# Designing an antibody Fv against Azovibrio restrictus acylphosphatase

The target was acylphosphatase from Azovibrio restrictus, a member of a family of small enzymes that hydrolyze acyl phosphates. The site spanned a helical surface and the neighboring strands.

Target sequence: MKSETMHLLISGLVQGVGYRASLQREATARHIEGWVRNLASGQVEALVCGTPFAIDSLLDWARQGPPGARVDEIGCEPSSASVPPGYGFQVHPSP

Starting Fv: VH: QVQLTESGPGLVAPSQSLSITCTVSGFERDEPLLHWVRQPPGKGLEWLVVITDGPGPTYNSALKSRLSISKDNSKSQVFLKMNSLQTDDTAMYYCARSFKLRYWGQGTTLTVSS VL: DIELTQSPATLSVTPGDSVSLSCRASQSIRLSLHWYQQKSHESPRLLIKYYKTRLSGIPSRFSGSGSGTDFTLSINSVETEDFGMYFCQQSRKTKDTFGGGTKLEIK

The predicted pose of the binder on its target:
């Protein structure tokens, strides 16, 4: 199964609700590598690399988010970016 | 293998309520997202509602006052209720699953007629 | 809410013809548009995700294009098994919506 990489922009009430930590847990459970971070805009940004099936499953969760979140939009676009093999799924600092 | 099976009353009189059930089996994981979609005869698809384990269902705004959705995780069932049925609610009702609605049931027909 | 408008409502064609089906969104959904095929008496089947990516097993005669508000599904050299309904769907907003559909029928 070929891996793909998607860039995510998640909008709504998604900061200050444990979204990044929860996304890290859910991505790790699906063997998805990449990163997640908060943006000054209030969005959560992520890079996710995994099989198409794993990414679709993660997106099912991401539309809900953790308790306390309200997810209004998910931008999801193919990306040519990558992370090193074995990188895992990391929480990155805000830019 | 993944299966979604709808069941419902078939024929209902106007002004009555619909209750239909989606039974889910064969998933490796208990995915939180489930959709209801309907299709009037010879017409297009109309999304009705999505239910999650989180903050609550999201309804089609045009139908929100008449719809409710609930689930019983112990039986892997999701229930759609629609009140104040009219003849234009006659349709095939589908449950569907996954972010891009990859999995669909066979549908159950509802006819609203005197 | 995002409205999706599909046109034309019906396309009557002979096998071998090439066709284009349009889906227009009421506001930008960027790339988050998906195409479904529904043959007579069957449930819908996902053909194309994220405007242009065919699912495994979908013939190469199907292709998608567009972005933002204007999207096109193209079928190069229609085959007899292609007749049926085609729907677009957006996933940008958490309140999903479908287009009204385009019927592809034999002339």
């Amino acid at each position: 199964m070929k891996s793909e990489t998607m860039h995510l922009l998640i909008s709504g009430l998604v900061q200050g609700v444990g979204y990044r930590a929860s996304l890290q847990r859910e991505a790790t459970a699906r063997h998805i590598e990449g990163w997640v971070r908060n943006l000054a805009s209030g969005q959560v940004e992520a890079l996710v690399c995994g099989t198409p099936f794993a990414i679709d499953s993660l997106l099912d969760w991401a539309r809900q988010g953790p308790p306390g979140a309200r997810v209004d939009e998910i931008g999801c676009e193919p990306s040519s970016a990558s992370v090193p093999p074995g990188y895992g799924f990391q929480v990155h600092p805000s830019p | 293998q993944v299966q979604l099976t709808e069941s419902g009353p078939g024929l209902v009189a106007p002004s009555q309520s619909l209750s239909i059930t989606c039974t889910v089996s064969g998933f490796e994981r208990d995915e939180p997202l489930l959709h209801w979609v309907r299709q009037p005869p010879g017409k297009g698809l109309e999304w009705l509602v999505v239910i999650t384990d989180g903050p609550g269902p999201t309804y089609n705004s045009a139908l929100k006052s008449r719809l409710s959705i609930s689930k019983d995780n112990s039986k892997s069932q999701v229930f759609l209720k629609m009140n104040s049925l009219q003849t234009d609610d006659t349709a095939m009702y589908y449950c569907a699953r996954s972010f891009k609605l990859r999995y669909w049931g066979q549908g159950t027909t509802l006819t609203v007629s005197s | 809410d995002i409205e999706l408008t599909q046109s034309p409502a019906t396309l009557s064609v002979t096998p071998g013809d090439s066709v284009s089906l349009s889906c227009r969104a009421s506001q930008s959904i960027r790339l988050s548009l998906h195409w479904y095929q529904q043959k007579s008496h069957e449930s819908p089947r996902l053909l194309i995700k994220y405007y242009k990516t065919r699912l495994s097993g979908i013939p190469s005669r199907f292709s998608g294009s567009g972005s933002g508000t204007d999207f096109t599904l193209s079928i190069n050299s229609v085959e007899t098994e292609d007749f049926g309904m085609y729907f677009c769907q957006q996933s940008r907003k958490t309140k999903d919506t479908f287009g009204g559909g385009t019927k592809l029928e034999i002339k």

Numbering runs sequentially along each chain, without a standard antibody scheme. Binder residues are labeled VH or VL, and unlabeled residues belong to the target, whose D56 to Q64 lay in a helix and V71 to P78 in a strand.

All structures and binding changes here were computed, and none was measured in the lab. Each trial was built on the current lead, initially the starting Fv.

## Trial 1: VH D53→A

VH D53, in CDR-H2, hydrogen-bonded to Q64 through its backbone. Grafting alanine onto the current lead left its predicted grip about the same, and the replacement was not kept. The bond survived, presumably because it never needed the aspartate side chain.

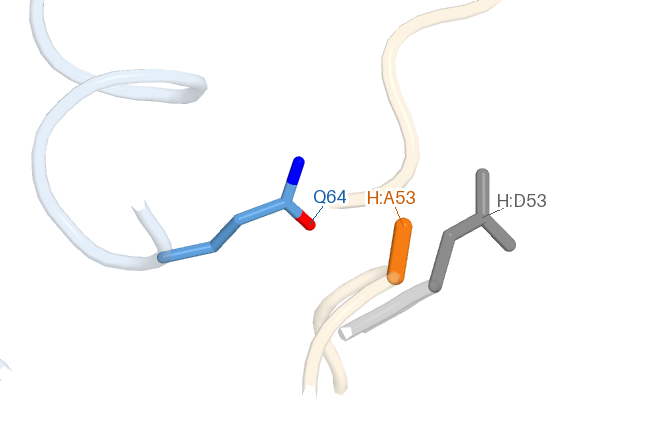
VH D53→A beside Q64, with the old side chain gray, the new one orange and target residues blue. The close-ups each come from a single predicted structure, whose polar contacts are dashed; some don't hold up in repeat predictions, and the text doesn't count them.

## Trial 2: VH T52→Y + VH D53→T + VH F99→Y + VL T94→W

VH T52 rested against Q64, to which VH D53 made its backbone bond. VH F99, in CDR-H3, lay on L59 and R63 and bonded to D60 through its backbone. VL T94, in CDR-L3, hydrogen-bonded with R63, V71 and D72.

Our calculations indicated that the set strongly disfavored complex formation, and it was dropped. No reliable complex emerged. Aromatic rings may have overcrowded the threonine sites, but no single replacement could be blamed.

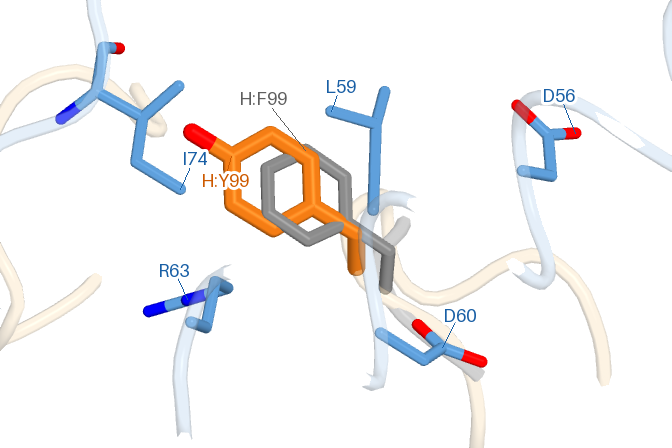
VH F99→Y with D56, L59, D60, R63 and I74.

## Trial 3: VL S32→L

VL S32, in CDR-L1, only grazed I74 and C76. It would seem that leucine left predicted affinity far lower, so serine stayed. The Fv could not be placed with confidence. A branched, nonpolar side chain probably fitted poorly against the strand's polar backbone.

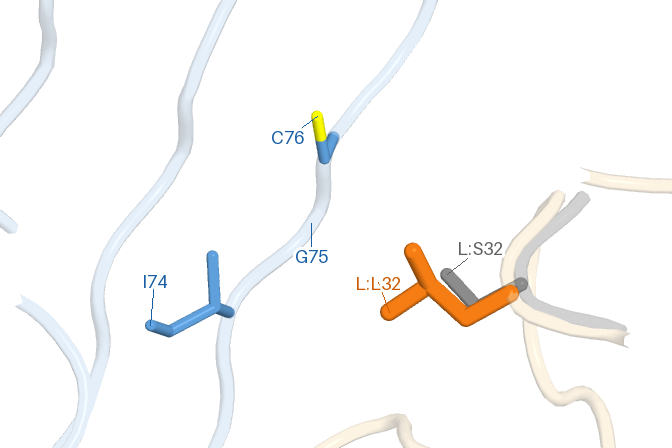
VL S32→L laid onto the earlier design's pose, beside I74, G75 and C76.

## Trial 4: VH P32→Y + VH G54→D + VL L31→S + VL R92→L

VH P32 and VH G54 brushed Q64, and VL L31 leaned on E77. VL R92 formed a salt bridge with E73, lay against G75 and paired its backbone with I74.

For this set, the computed binding call was an improvement, and it became the current lead. VL L92 traded the salt bridge for packing on E73, kept the I74 pairing and added a backbone bond to R63. VL S31 still met E77, while VH Y32 and VH D54 made only glancing contacts. Elsewhere, VH F99 reached C76 and VL D96 lost its salt bridge with R63. Closer packing may have outweighed the lost charge pairs, though credit belonged to the whole set.

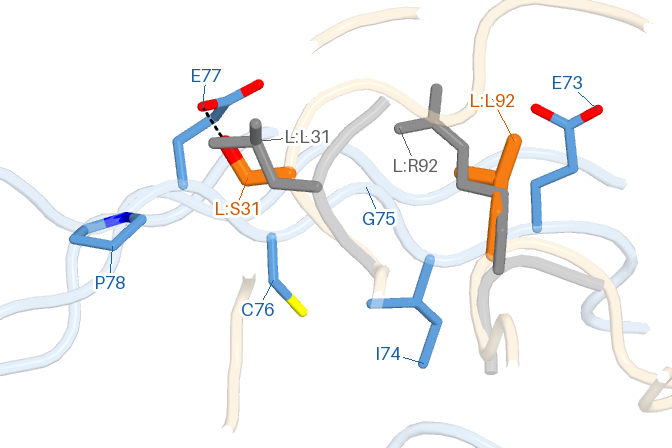
VL R92→L and VL L31→S beside target residues E73 to P78.

## Trial 5: VL S32→N

VL S32 sat loosely against I74, G75 and C76. Asparagine seemed to help predicted binding and was carried forward. It packed against G75 and hydrogen-bonded to the backbone of C76, although VL R30 lost its salt bridge with E77. Asparagine is close to leucine in size, so the likely difference was its amide, which can satisfy exposed backbone groups.

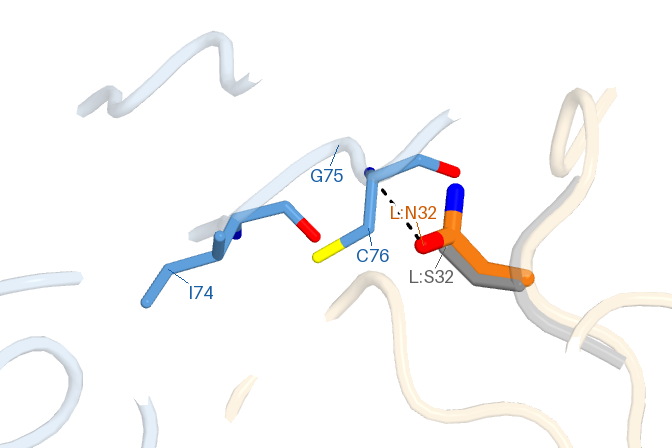
VL S32→N with I74, G75 and C76.

## Trial 6: VH R29→W + VL N32→V + VL T94→E

VH R29 lay against the target's like-charged R30. VL N32 bonded to C76, and VL T94 to R63, V71 and D72.

Grafting these onto the current lead greatly loosened its predicted grip, and they were discarded. There was no dependable complex to inspect. Valine lacks the amide of VL N32, and glutamate would bring negative charge near D72, but neither effect was isolated.

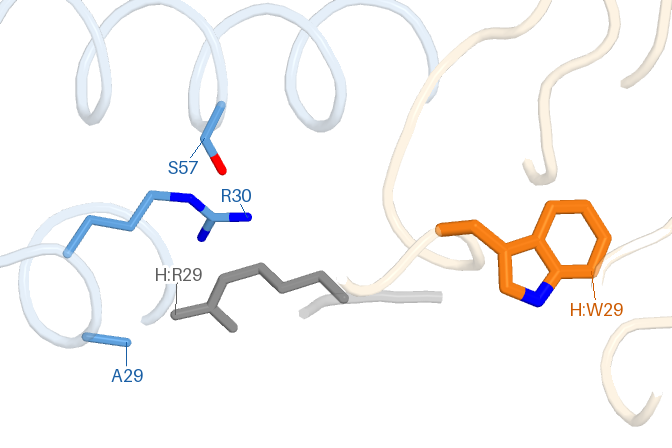
VH R29→W laid onto the earlier design's pose, near the target's A29, R30 and S57.

## Trial 7: VL R30→F

VL R30 now made only faint contact with L9 and E77. Our calculations indicated that phenylalanine favored complex formation, and it joined the current lead.

The ring settled onto L9, G75 and E77. Glycine has no side chain, so G75 plausibly left room for a flat ring beside the nonpolar L9. The rest of the loop engaged too: VL S31 hydrogen-bonded to E77 and the C76 backbone, and VL N32 added a bond to the I74 backbone.

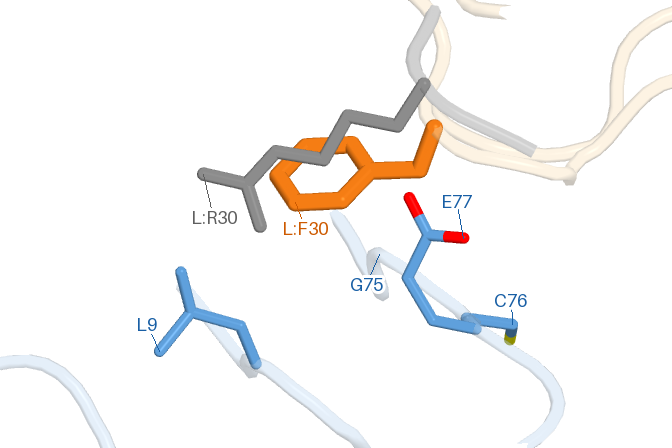
VL R30→F with L9, G75, C76 and E77.

## Trial 8: VH L33→T + VH D54→Y + VL Y50→W

VH L33 covered D60, R63 and Q64, and VH D54 touched P67. VL Y50, in CDR-L2, rested on M6 and C76.

It would seem that the combination left expected affinity much lower, and it was set aside. VL W50 extended its contacts to L59 and P78, but VH T33 barely reached D60, VH Y54 only skimmed P67, and VH T52 lost Q64. Shortening VH L33 may have loosened the hold on the helix, or the larger rings may have displaced the Fv.

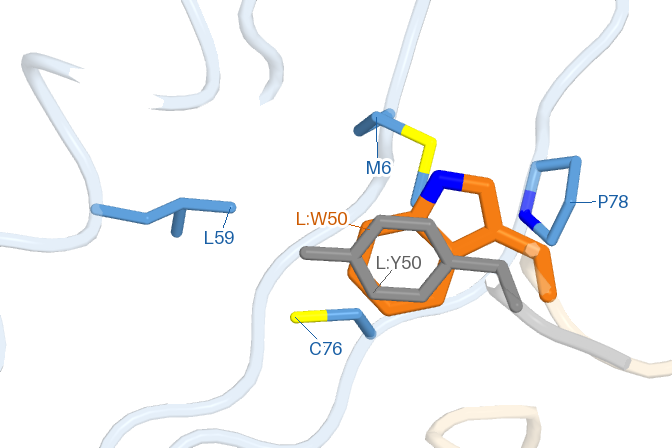
VL Y50→W with M6, L59, C76 and P78.

## Trial 9: VL Y50→G

VL Y50 lay over the sulfur-containing side chains of M6 and C76. For glycine, the computed binding call was a large weakening, so tyrosine remained. VL G50 made no lasting contact, VH F99 slipped off I74 and C76, and VH L33 left D60. The ring probably both covered a nonpolar patch and steadied the surrounding interface.

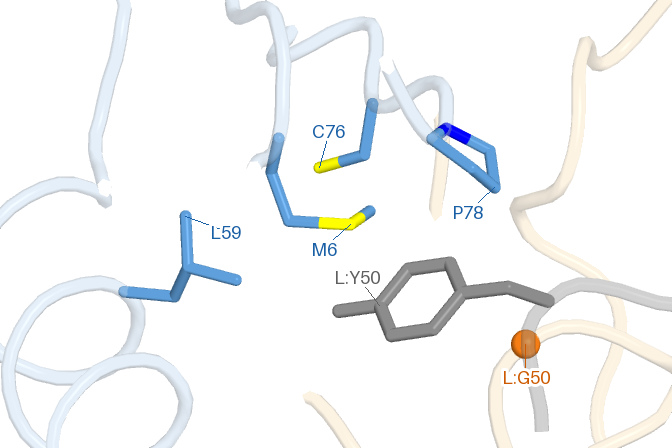
VL Y50→G with M6, L59, C76 and P78.

## Trial 10: VH R29→L + VH D54→G + VL S91→N + VL T94→P

VH R29 adjoined the target's R30, VH D54 touched P67, and VL S91 made a backbone bond to R63. VL T94 hydrogen-bonded with R63, V71 and D72.

Together, these seemed not to matter for predicted binding and were not adopted. VH L29 lost steady contact, VH G54 bonded to Q64, and VL N91 preserved the R63 bond. VL P94, lacking both a hydroxyl and a backbone NH, merely packed on R63. Either the threonine's bonds were dispensable or other changes offset their loss.

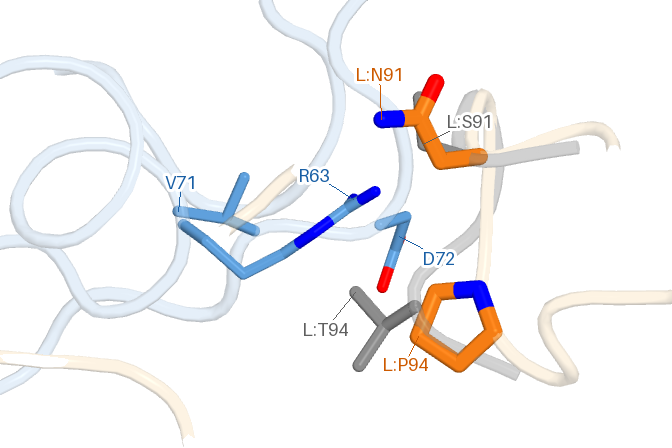
VL T94→P and VL S91→N with R63, V71 and D72.

## Trial 11: VL N32→W

VL N32 hydrogen-bonded to the backbones of I74 and C76. Grafting tryptophan onto the current lead sharply loosened its predicted grip, and asparagine was retained. No convincing binding arrangement was found. As with leucine, the likely problem was a bulky, largely nonpolar group in a tight, polar spot.

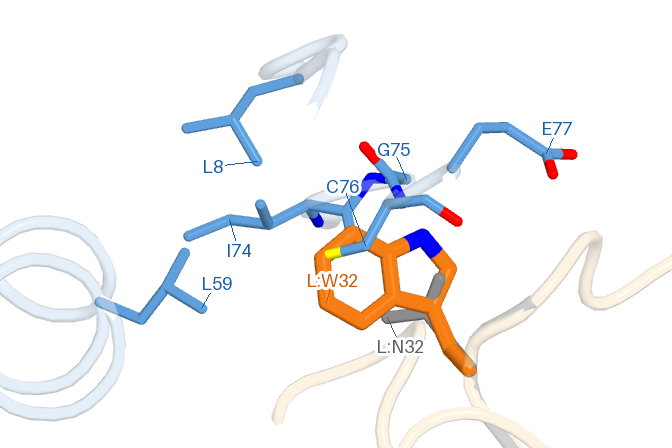
VL N32→W laid onto the earlier design's pose, near L8, L59 and I74 to E77.

## Trial 12: VH D30→P + VH D54→I + VL S91→N

VH D30 grazed S57, VH D54 touched P67, and VL S91 bonded to R63 through its backbone. Our calculations indicated that these replacements favored complex formation, and all were carried forward.

VH P30 had no steady contact, VH I54 and VL N91 kept their predecessors' partners, and VH Y32 came to rest on D60. Such small shifts did not clearly explain the gain. Isoleucine may have suited the nonpolar P67, and proline may have stiffened CDR-H1.

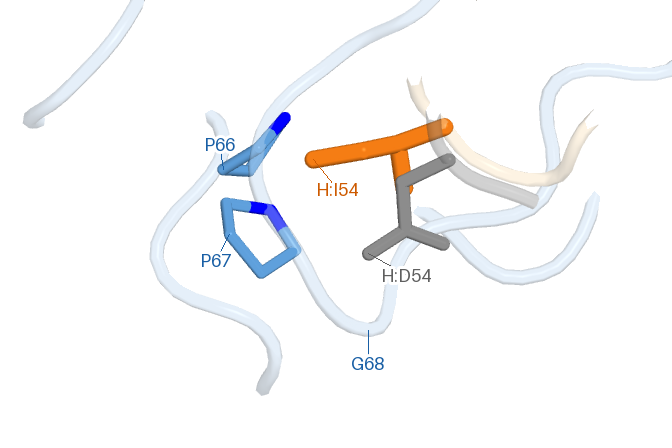
VH D54→I with P66, P67 and G68.

## Trial 13: VH R29→E + VH E31→Q + VH F99→Q + VL L92→R

VH R29 adjoined the target's R30, while VH E31 formed a salt bridge with it and touched W61. VH F99 lay across L59, R63, I74 and C76, and VL L92 packed on E73.

It would seem that this set left predicted affinity lower, and it was not kept. VH E29 and VH Q31 lost steady contact. VH Q99 retained L59 and D60 but gave up R63, I74 and C76. VL R92 restored the E73 salt bridge, which apparently could not offset the combined losses.

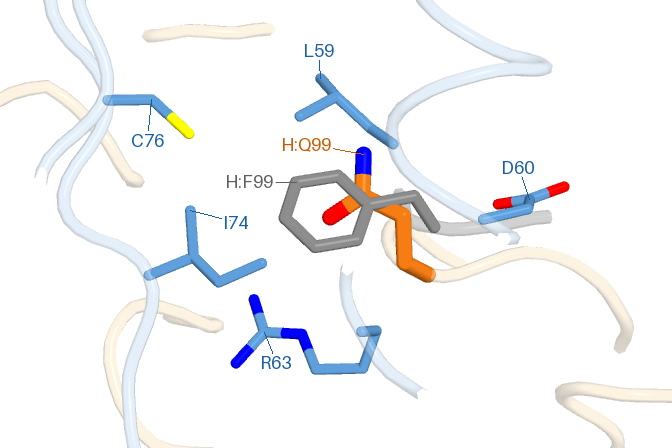
VH F99→Q with L59, D60, R63, I74 and C76.

## Trial 14: VH D53→Y + VL N32→S + VL K93→Y

VH D53 bonded to Q64, and VL N32 to the I74 and C76 backbones. VL K93 leaned on E73 and made a backbone bond to R63.

The computed binding call was much weaker than for the current lead, which stood. VH Y53 kept its bond, but VL Y93 lost R63 and VL S32 only brushed the strand. VL F30, though unchanged, came away from L9, G75 and E77. This suggested that asparagine helped seat the ring, although the accompanying replacements may have contributed.

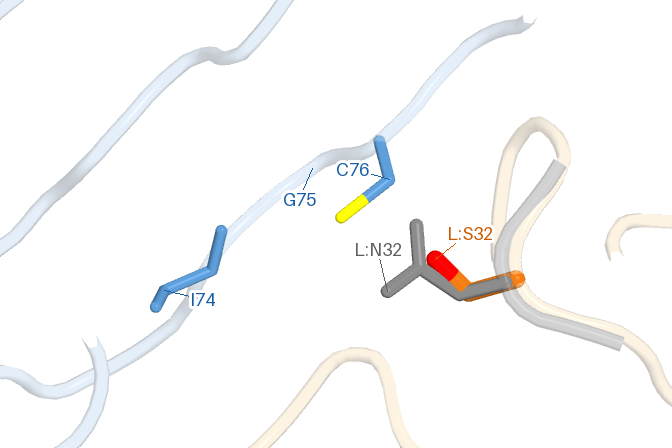
VL N32→S with I74, G75 and C76.

## Trial 15: VH F27→R

VH F27, in CDR-H1, had no persistent target contact. Arginine seemed not to matter for predicted binding and was not adopted. It found no partner either, probably because the position lay outside the interface.

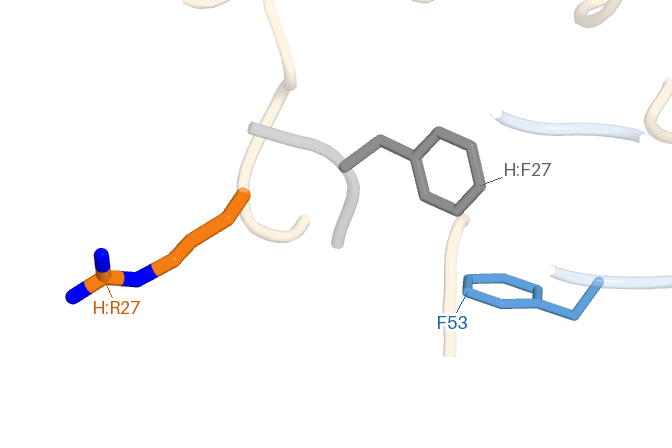
VH F27→R with the target's F53.

## Trial 16: VH Y32→L

VH Y32 rested on D60. Grafting leucine onto the current lead left its modelled grip essentially unchanged, so tyrosine stayed. VH L32 packed on Q64 instead, VH T52 lost that contact, and VH R97 formed a salt bridge with D60. The helix appeared to accept alternative arrangements here.

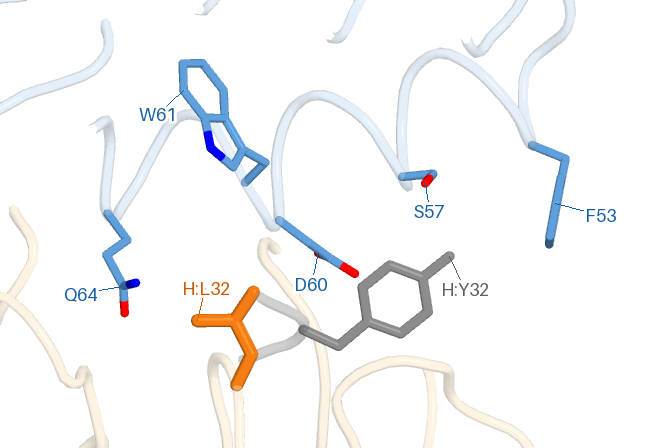
VH Y32→L with F53, S57, D60, W61 and Q64.

## The best design

The best design came from trial 12, with a confidently modelled interface and far better predicted binding than the start. It carried VH D30→P + VH P32→Y + VH G54→I + VL R30→F + VL L31→S + VL S32→N + VL S91→N + VL R92→L.

Final Fv: VH: QVQLTESGPGLVAPSQSLSITCTVSGFERPEYLLHWVRQPPGKGLEWLVVITDIPGPTYNSALKSRLSISKDNSKSQVFLKMNSLQTDDTAMYYCARSFKLRYWGQGTTLTVSS VL: DIELTQSPATLSVTPGDSVSLSCRASQSIFSNLHWYQQKSHESPRLLIKYYKTRLSGIPSRFSGSGSGTDFTLSINSVETEDFGMYFCQQNLKTKDTFGGGTKLEIK

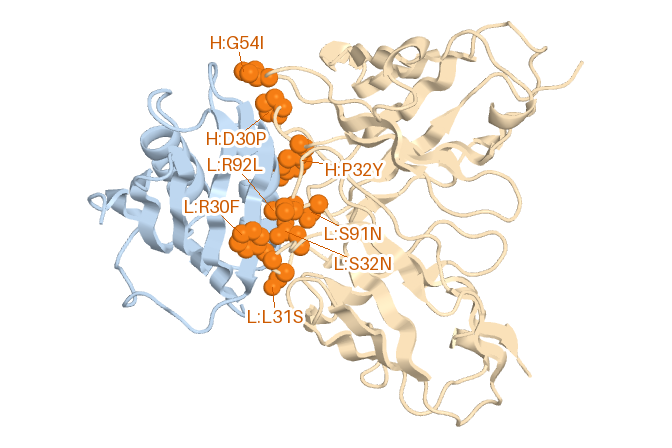
The final complex, with the target pale blue, the binder pale orange and side chains that differ from the start as orange spheres.

## What this target wants from a binder

The predictions most clearly favor a close fit along the strand from I74 to E77. That means a compact amide at VL 32 for the exposed backbone, a flat ring at VL 30 over L9 and G75, and tyrosine at VL 50 over M6 and C76.

Support is less direct for phenylalanine at VH 99 spanning helix and strand, leucine at VH 33 on D60 and R63, leucine at VL 92 on E73, and isoleucine at VH 54 on P67, since these were varied only in groups. VL 91 to 94 also supplied backbone bonds to R63 and the strand. VH 27, 32 and 53 each tolerated a different side chain.

The predictions argue against bulky or nonpolar residues at VL 32 and against stripping the ring from VL 50. They also caution against choosing residues for charge pairing alone, because modelled binding improved in some trials even as salt bridges disappeared.